# Fitting a nanobody to a helix and a strand on a DUF3107 protein

A greasy patch beside a β-strand sets a binder two chemical tasks: covering nonpolar side chains while finding hydrogen-bond partners for the backbone. The site here, on a DUF3107 family protein from an Acidimicrobiia bacterium, posed both, with charged residues at its margins. All structures and outcomes below were predicted by a model, and none was measured.

The target sequence: MRVRIGLADTGTDVDVDIEDADAFVAELQEAIDSDKSLIWVEDPERGRYAIAVGKIAYVHIEGEQTRSVGLR

The starting nanobody: QVQLQESGGGLVQAGGSLRLSCAASGSDFLLNPLGWYRQAPGKQRELLASIILGGRTNYADSVKDRFTISRDNAKNTVYLQINSLKPEDTAVYYCNSHSPPPGDDGYDYWGQGTQVTVSS

Modelled complex:
Amino acid sequence: MRVRIGLADTGTDVDVDIEDADAFVAELQEAIDSDKSLIWVEDPERGRYAIAVGKIAYVHIEGEQTRSVGLR
Amino acid sequence: QVQLQESGGGLVQAGGSLRLSCAASGSDFLLNPLGWYRQAPGKQRELLASIILGGRTNYADSVKDRFTISRDNAKNTVYLQINSLKPEDTAVYYCNSHSPPPGDDGYDYWGQGTQVTVSS
């Protein structure tokens, strides 16, 4: 499932392919609640990213069928 | 779609405090940047405080020593604690969620507002 992670300060985002987006959101929520500084995200093609939790502005989970039309 | 409902406003004496609440329904409330704005009669709506998904907050200089934004993810609720209130804080207070659409600019979702009136 394609997930777009919006980053603060730079105005960029990171597109990653996450197997279980609901599990990722739960992990991110736990990281925020626990004041963790980093979260790890694994992309099957590009490997692991360490993302500063404090720089995450938003997360957008794309639908199953299309990225630009008809969100689930 | 996101629906936002503000509460906690009312009449308060100068120097007093209120805790405003914004309850959200719908999906993905916590995944978007959230903010509090206010609009007094005859003035433009102004940003007071914001919080991003990662927890970083920003405040307008005029309120940053008196107002505190926070959120309770389990309750899908964002709060604004407003302390040391002055008559010039009298306004309608709005909760905002900025939801990015696929591909381009985001959309803003607004609540109906809650009136805060500060008497001298």

Residues are numbered sequentially along each chain, not by an antibody scheme.

In the starting model, the binder's Leu53, in the CDR2 loop, lay between the target's helix (Leu28, Ile32) and its Ile56, Tyr58 and Val59. The binder's Leu31, Leu53 and Gly54 made backbone hydrogen bonds with the target's Val59, Ala57 and Ile56, respectively. This design was the first running best.

## CDR3 and the helix face

The first variant changed proline 101 to glycine in CDR3, and the modelled interface was about as good as before. The proline's backbone had hydrogen-bonded to the target's Arg4, whereas glycine kept no steady contact. That bond seemed dispensable, and the running best stayed.

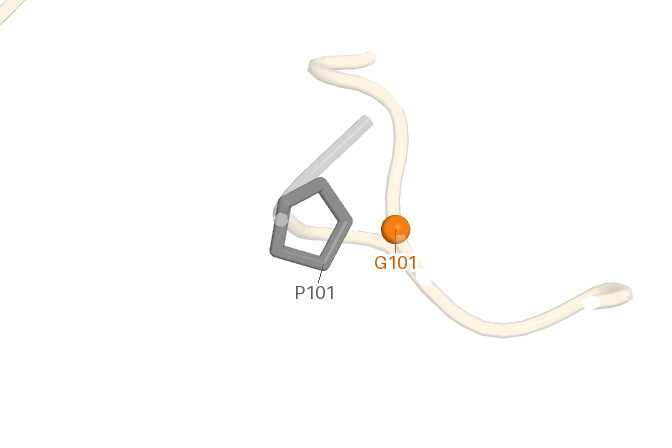
Proline 101 to glycine, with no target residue near enough to draw; close-ups show old side chains in gray, new ones in orange and target residues in blue. Here and below, any dashes link polar atoms that lie close in one sampled model; only those that persist from model to model count as bonds in the text.

Leucine 30 to phenylalanine in CDR1, with serine 99 to valine and proline 101 to glycine in CDR3, improved the modelled interface. Leu30 had only grazed the target's Gln29, but the phenylalanine spread across Val25, Leu28, Gln29 and Ile32 of the helix. Val99 and Gly101 made only glancing contacts. Elsewhere, the binder's Pro33 settled on the target's Tyr58, and its Leu31 left the target's Val25. The ring was a plausible source of the gain, though not isolated here. All three replacements entered the running best.

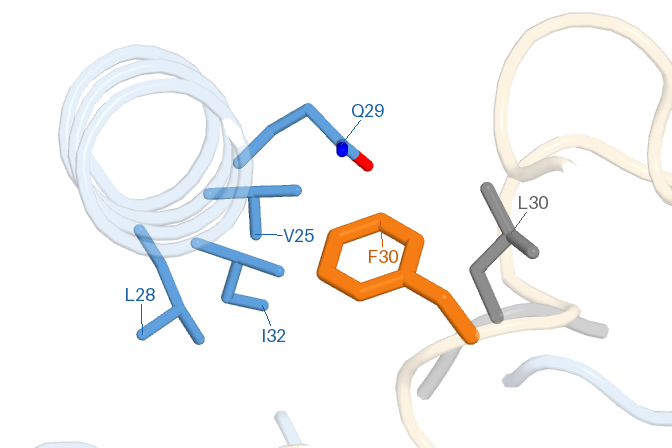
Leucine 30 to phenylalanine, with the target's Val25, Leu28, Gln29 and Ile32.

With leucine 53 to tyrosine, the nanobody was expected to be a far weaker binder. The model could no longer place it reliably, so there were no new contacts to read. Leucine had nestled between helix and strand, where a larger ring with a polar tip probably did not fit.

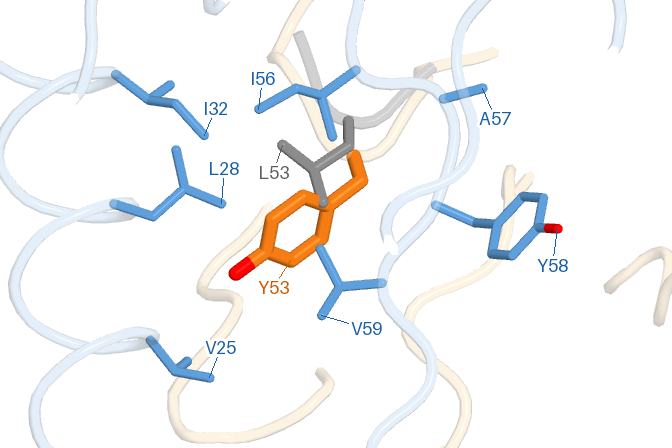
Leucine 53 to tyrosine, with the target's Val25, Leu28, Ile32 and Ile56 through Val59.

Returning phenylalanine 30 to leucine made the modelled interface deteriorate. Broad contact with the target's helix shrank to a brush against Gln29, and a new hydrogen bond from the binder's Asn73 to the target's Asp33 did not compensate. This lone replacement showed that Phe30 mattered, probably by covering more nonpolar surface, and it stayed.

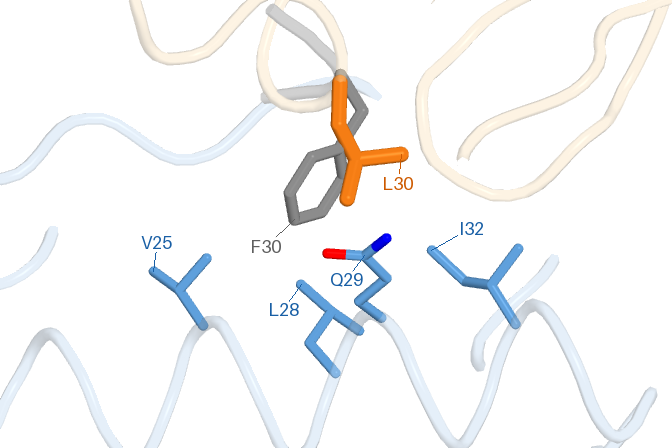
Phenylalanine 30 to leucine, with the target's Val25, Leu28, Gln29 and Ile32.

## Along the strand

Proline 33 to isoleucine, in CDR1, gave a variant expected to be a stronger binder. Proline had rested on the target's Tyr58, and isoleucine reached Ala57 as well. The binder's Val99 also came to lie on the target's His60, and its Pro100 backbone bonded to Arg4. A branched hydrocarbon apparently suited this face of the strand, and Ile33 joined the running best.

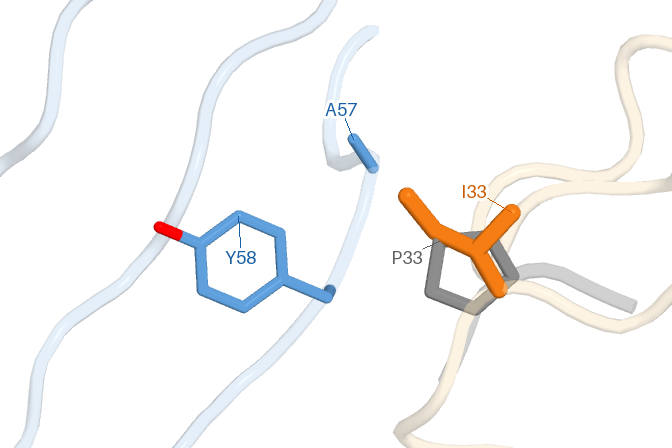
Proline 33 to isoleucine, with the target's Ala57 and Tyr58.

The next variant combined glycine 54 to valine and arginine 56 to tyrosine in CDR2 with proline 102 to leucine in CDR3. The modelled interface deteriorated sharply, leaving no trustworthy pose. Gly54 had bonded to the backbone of the target's Ile56, Arg56 had formed a salt bridge with the target's Asp9, and Pro102 had no lasting contact. Valine may have strained a backbone shape that glycine adopts easily, but the effects could not be separated.

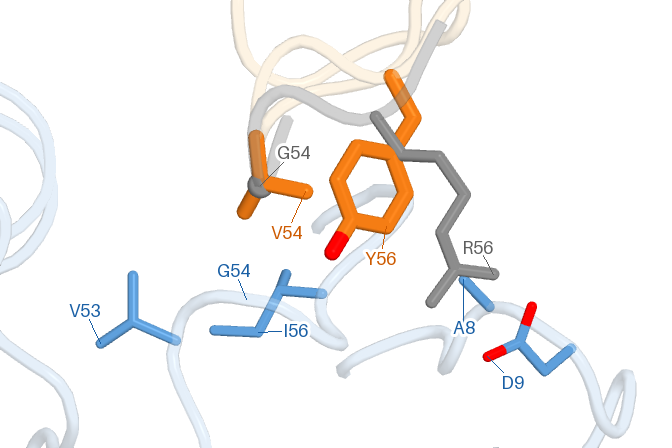
Glycine 54 to valine and arginine 56 to tyrosine, with the target's Ala8, Asp9, Val53, Gly54 and Ile56.

A weaker binder was expected from aspartate 28 to isoleucine, valine 99 to aspartate and glycine 101 to proline. In CDR1, Ile28 leaned on the target's Val25 as the aspartate had. Asp99 only skimmed the target's His60, Pro101 grazed Arg4 and His60, and the binder's Pro100 lost its bond to Arg4. Putting a charge where valine had packed may have been the cost. None was kept.

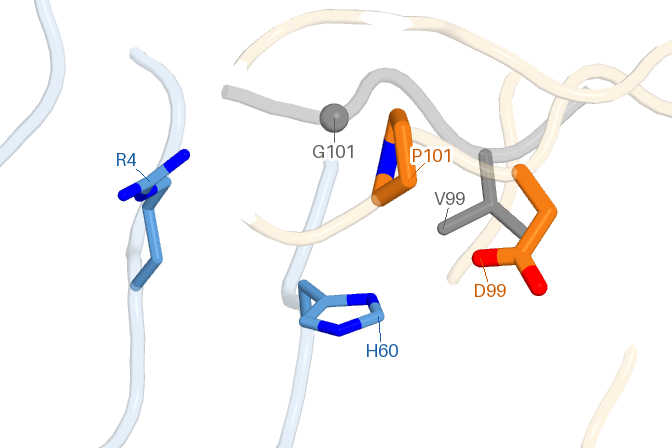
Valine 99 to aspartate and glycine 101 to proline, with the target's Arg4 and His60.

The modelled interface improved with phenylalanine 29 to isoleucine and asparagine 32 to serine in CDR1, plus aspartate 104 to glycine in CDR3. Their own contacts explained little: positions 29 and 104 had no steady partner before or after, and Ser32 brushed the target's Ala57 and Tyr58 where asparagine had brushed only Ala57. Nearby, however, the binder's Asp105 gained a salt bridge with the target's Arg4 and a backbone hydrogen bond to His60, while its Leu31 returned to Val25. The loops may have resettled. All three replacements were carried into the running best.

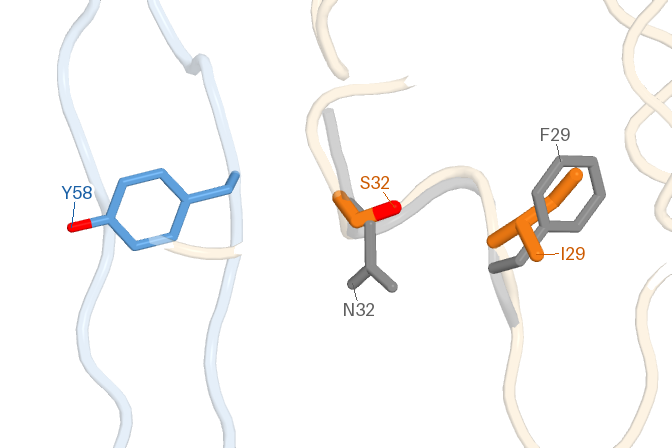
Asparagine 32 to serine and phenylalanine 29 to isoleucine, with the target's Tyr58.

## The nonpolar groove and its charged rim

Phenylalanine 30 to glutamine, leucine 53 to arginine and aspartate 105 to serine produced what was expected to be a much weaker binder. No dependable pose emerged. The variant put polar or charged groups at two nonpolar contacts and removed the charge paired with the target's Arg4, any of which could have contributed.

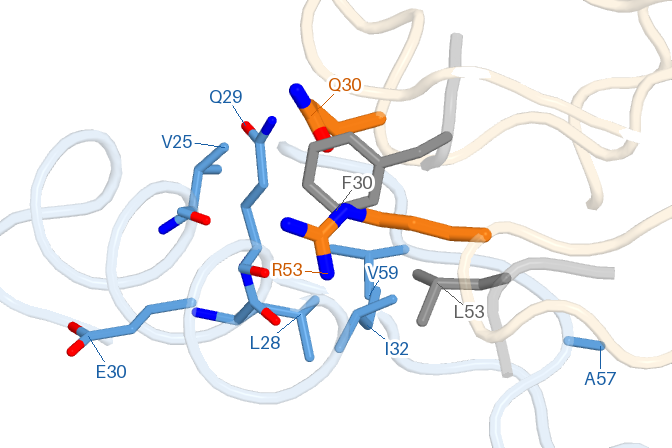
Leucine 53 to arginine and phenylalanine 30 to glutamine, laid onto the earlier design's pose, with the target's Val25, Leu28, Gln29, Glu30, Ile32, Ala57 and Val59.

Serine 27 to alanine left the modelled interface essentially unchanged. Neither side chain at this CDR1 position had a steady hold on the target, and the running best kept its serine.

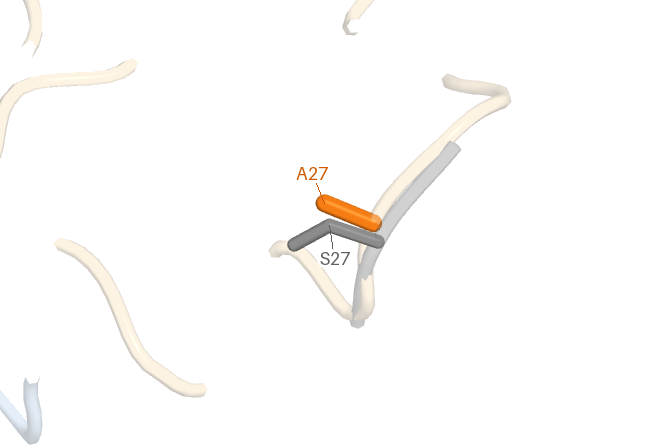
Serine 27 to alanine, with no target residue close enough to draw.

After aspartate 28 to asparagine, phenylalanine 30 to tyrosine and aspartate 105 to glutamate, the modelled interface deteriorated. Position 28 still only grazed the target's Val25. Tyr30 hydrogen-bonded to the target's Gln29 and lay against Gln29 and Ile32, but no longer covered Val25 or Leu28. Glu105 lost the contacts with the target's Arg4 and His60 while staying near the like-charged Glu62. The binder's Leu31 also stopped packing against the target's Val59.

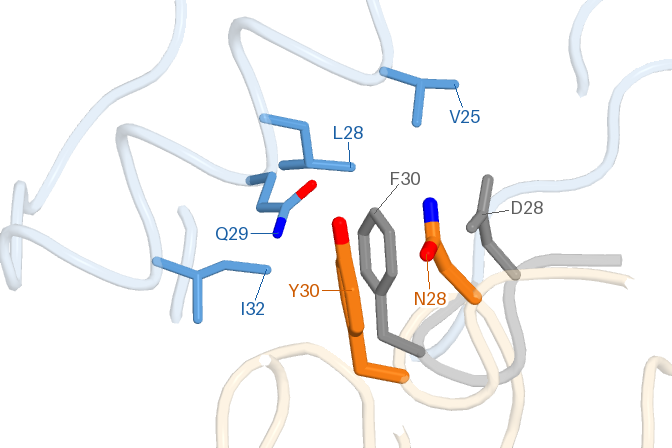
Phenylalanine 30 to tyrosine and aspartate 28 to asparagine, with the target's Val25, Leu28, Gln29 and Ile32.

A related variant, phenylalanine 30 to tyrosine and aspartate 105 to glutamate with tyrosine 107 to arginine, was expected to be a weaker binder. Tyr30 made the same trade, and Leu31 again lost its packing on the target's Val59. Glu105 had no steady contact, and Arg107 only brushed the target's His60, on which the CDR3 tyrosine had rested. The hydroxyl at position 30 may have drawn the ring away from nonpolar surface, but Glu105 accompanied it both times. Neither variant displaced the running best.

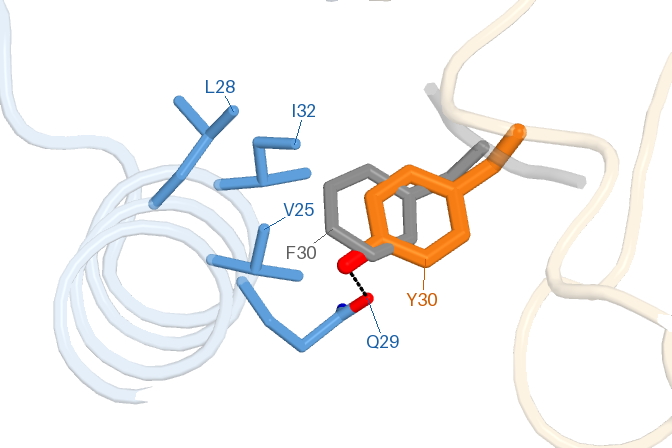
Phenylalanine 30 to tyrosine, with the target's Val25, Leu28, Gln29 and Ile32.

## Where the loops meet the strand

Isoleucine 33 to methionine, leucine 53 to valine and proline 100 to glutamine caused a large deterioration in the modelled interface. Val53 made backbone bonds with the target's Ile56 and Ala57 and still packed along the strand, but lost Leu28, Ile32 and Val59, probably because it was too short. Met33 kept the target's Ala57 but lost Tyr58. Gln100 stayed against Tyr58, and its backbone bonded there instead of to Arg4. The binder's Asp105 salt bridge also disappeared. The variant was dropped.

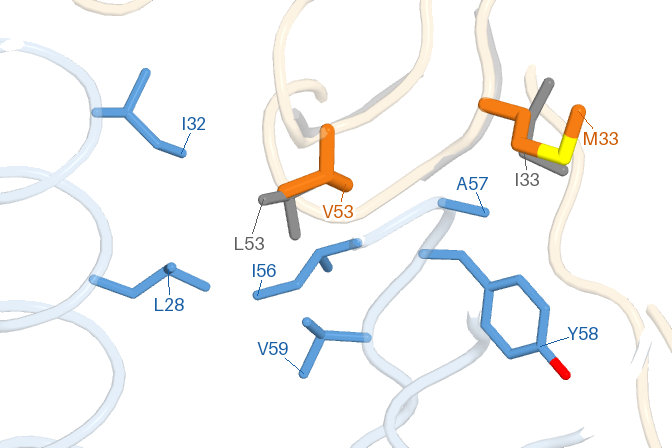
Leucine 53 to valine and isoleucine 33 to methionine, with the target's Leu28, Ile32 and Ile56 through Val59.

Arginine 56 to glutamine, valine 99 to isoleucine and glycine 106 to serine made little difference to the modelled interface. Gln56 gave up the salt bridge with the target's Asp9 for light contacts with its Ala8, Gly54 and Lys55. Ile99 covered the target's Tyr58 and His60 as valine had, and position 106 remained without a steady partner. The binder's Asp105 lost the target's Arg4 and His60, while its Tyr107 gained Arg67. Neither salt bridge therefore looked essential, although gains may have offset losses. The running best was unchanged.

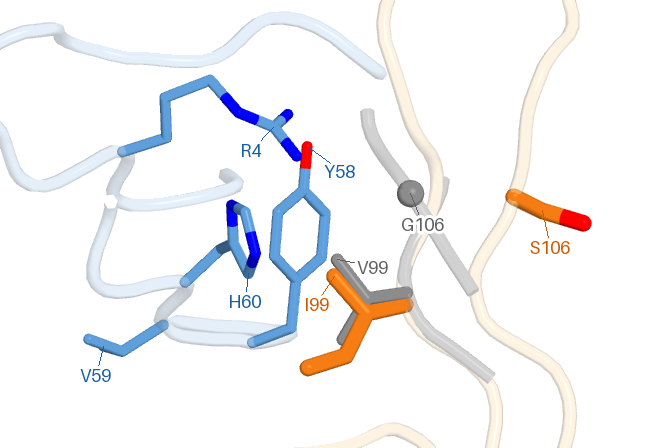
Valine 99 to isoleucine and glycine 106 to serine, with the target's Arg4, Tyr58, Val59 and His60.

The variant carrying aspartate 28 to threonine, leucine 31 to phenylalanine and leucine 53 to proline was expected to be a far weaker binder. The model found no convincing placement. Asp28 had been peripheral, but both leucines had combined nonpolar packing with backbone bonds to the target's strand. Proline lacks an amide hydrogen and could have disturbed that pairing, while phenylalanine may have crowded the target's Val25 and Val59.

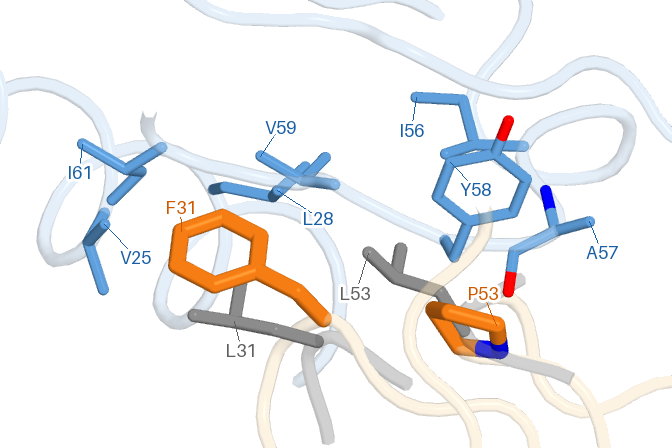
Leucine 53 to proline and leucine 31 to phenylalanine, laid onto the earlier design's pose, with the target's Val25, Leu28, Ile56 through Val59, and Ile61.

With aspartate 28 to glutamate, isoleucine 52 to valine and glycine 54 to leucine, the modelled interface deteriorated severely. Again no reliable pose remained. Asp28 had grazed the target's Val25, Ile52 had rested on Ala57, and Gly54 had bonded to Ile56. Both variants that gave position 54 a side chain lost their pose, suggesting a need for glycine, though neither tested it alone.

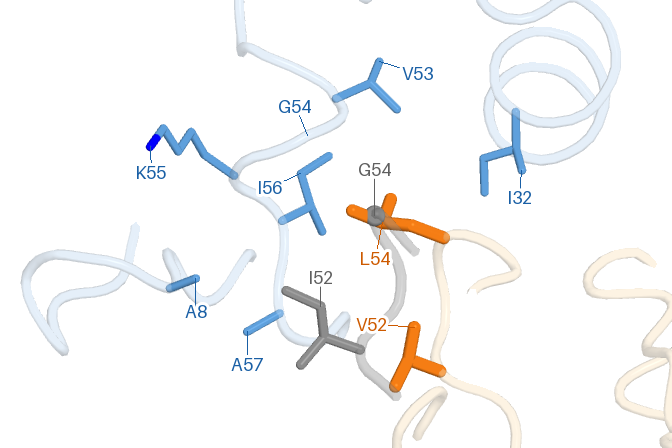
Glycine 54 to leucine and isoleucine 52 to valine, with the target's Ala8, Ile32 and Val53 through Ala57.

## What this surface asks of a binder

The best design overall carried Ile29, Phe30, Ser32, Ile33, Val99, Gly101 and Gly104. It was expected to be a far stronger binder than the start, although its interface was predicted with only moderate confidence.

Its sequence: QVQLQESGGGLVQAGGSLRLSCAASGSDIFLSILGWYRQAPGKQRELLASIILGGRTNYADSVKDRFTISRDNAKNTVYLQINSLKPEDTAVYYCNSHVPGPGGDGYDYWGQGTQVTVSS

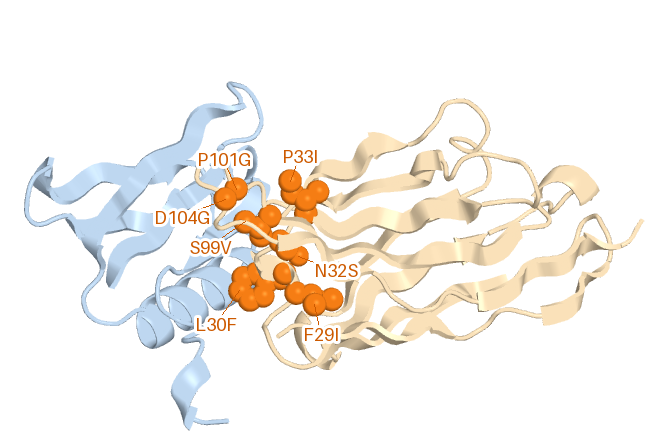
The whole final complex, with the target in pale blue, the binder in pale orange and side chains that differ from the start as orange spheres.

The predictions favored nonpolar side chains of the right size, arranged around backbone pairing with the target's strand. The clearest preferences were for the binder's Phe30 across the helix, Leu53 between helix and strand, and Ile33 over the target's Ala57 and Tyr58. They were also consistent with keeping the binder's Leu31, Ile52 and Gly54, and with valine or isoleucine at position 99 against the target's Tyr58 and His60, flanked by the binder's Pro100 and Tyr107. The salt bridges from the binder's Arg56 and Asp105 appeared more negotiable.

The predictions disfavored leucine at binder position 30 and tyrosine at 53. Less directly, from combined replacements, they argued against polar groups at 30, a shorter, charged or proline residue at 53, a bulky side chain at 54 and a negative charge at 99.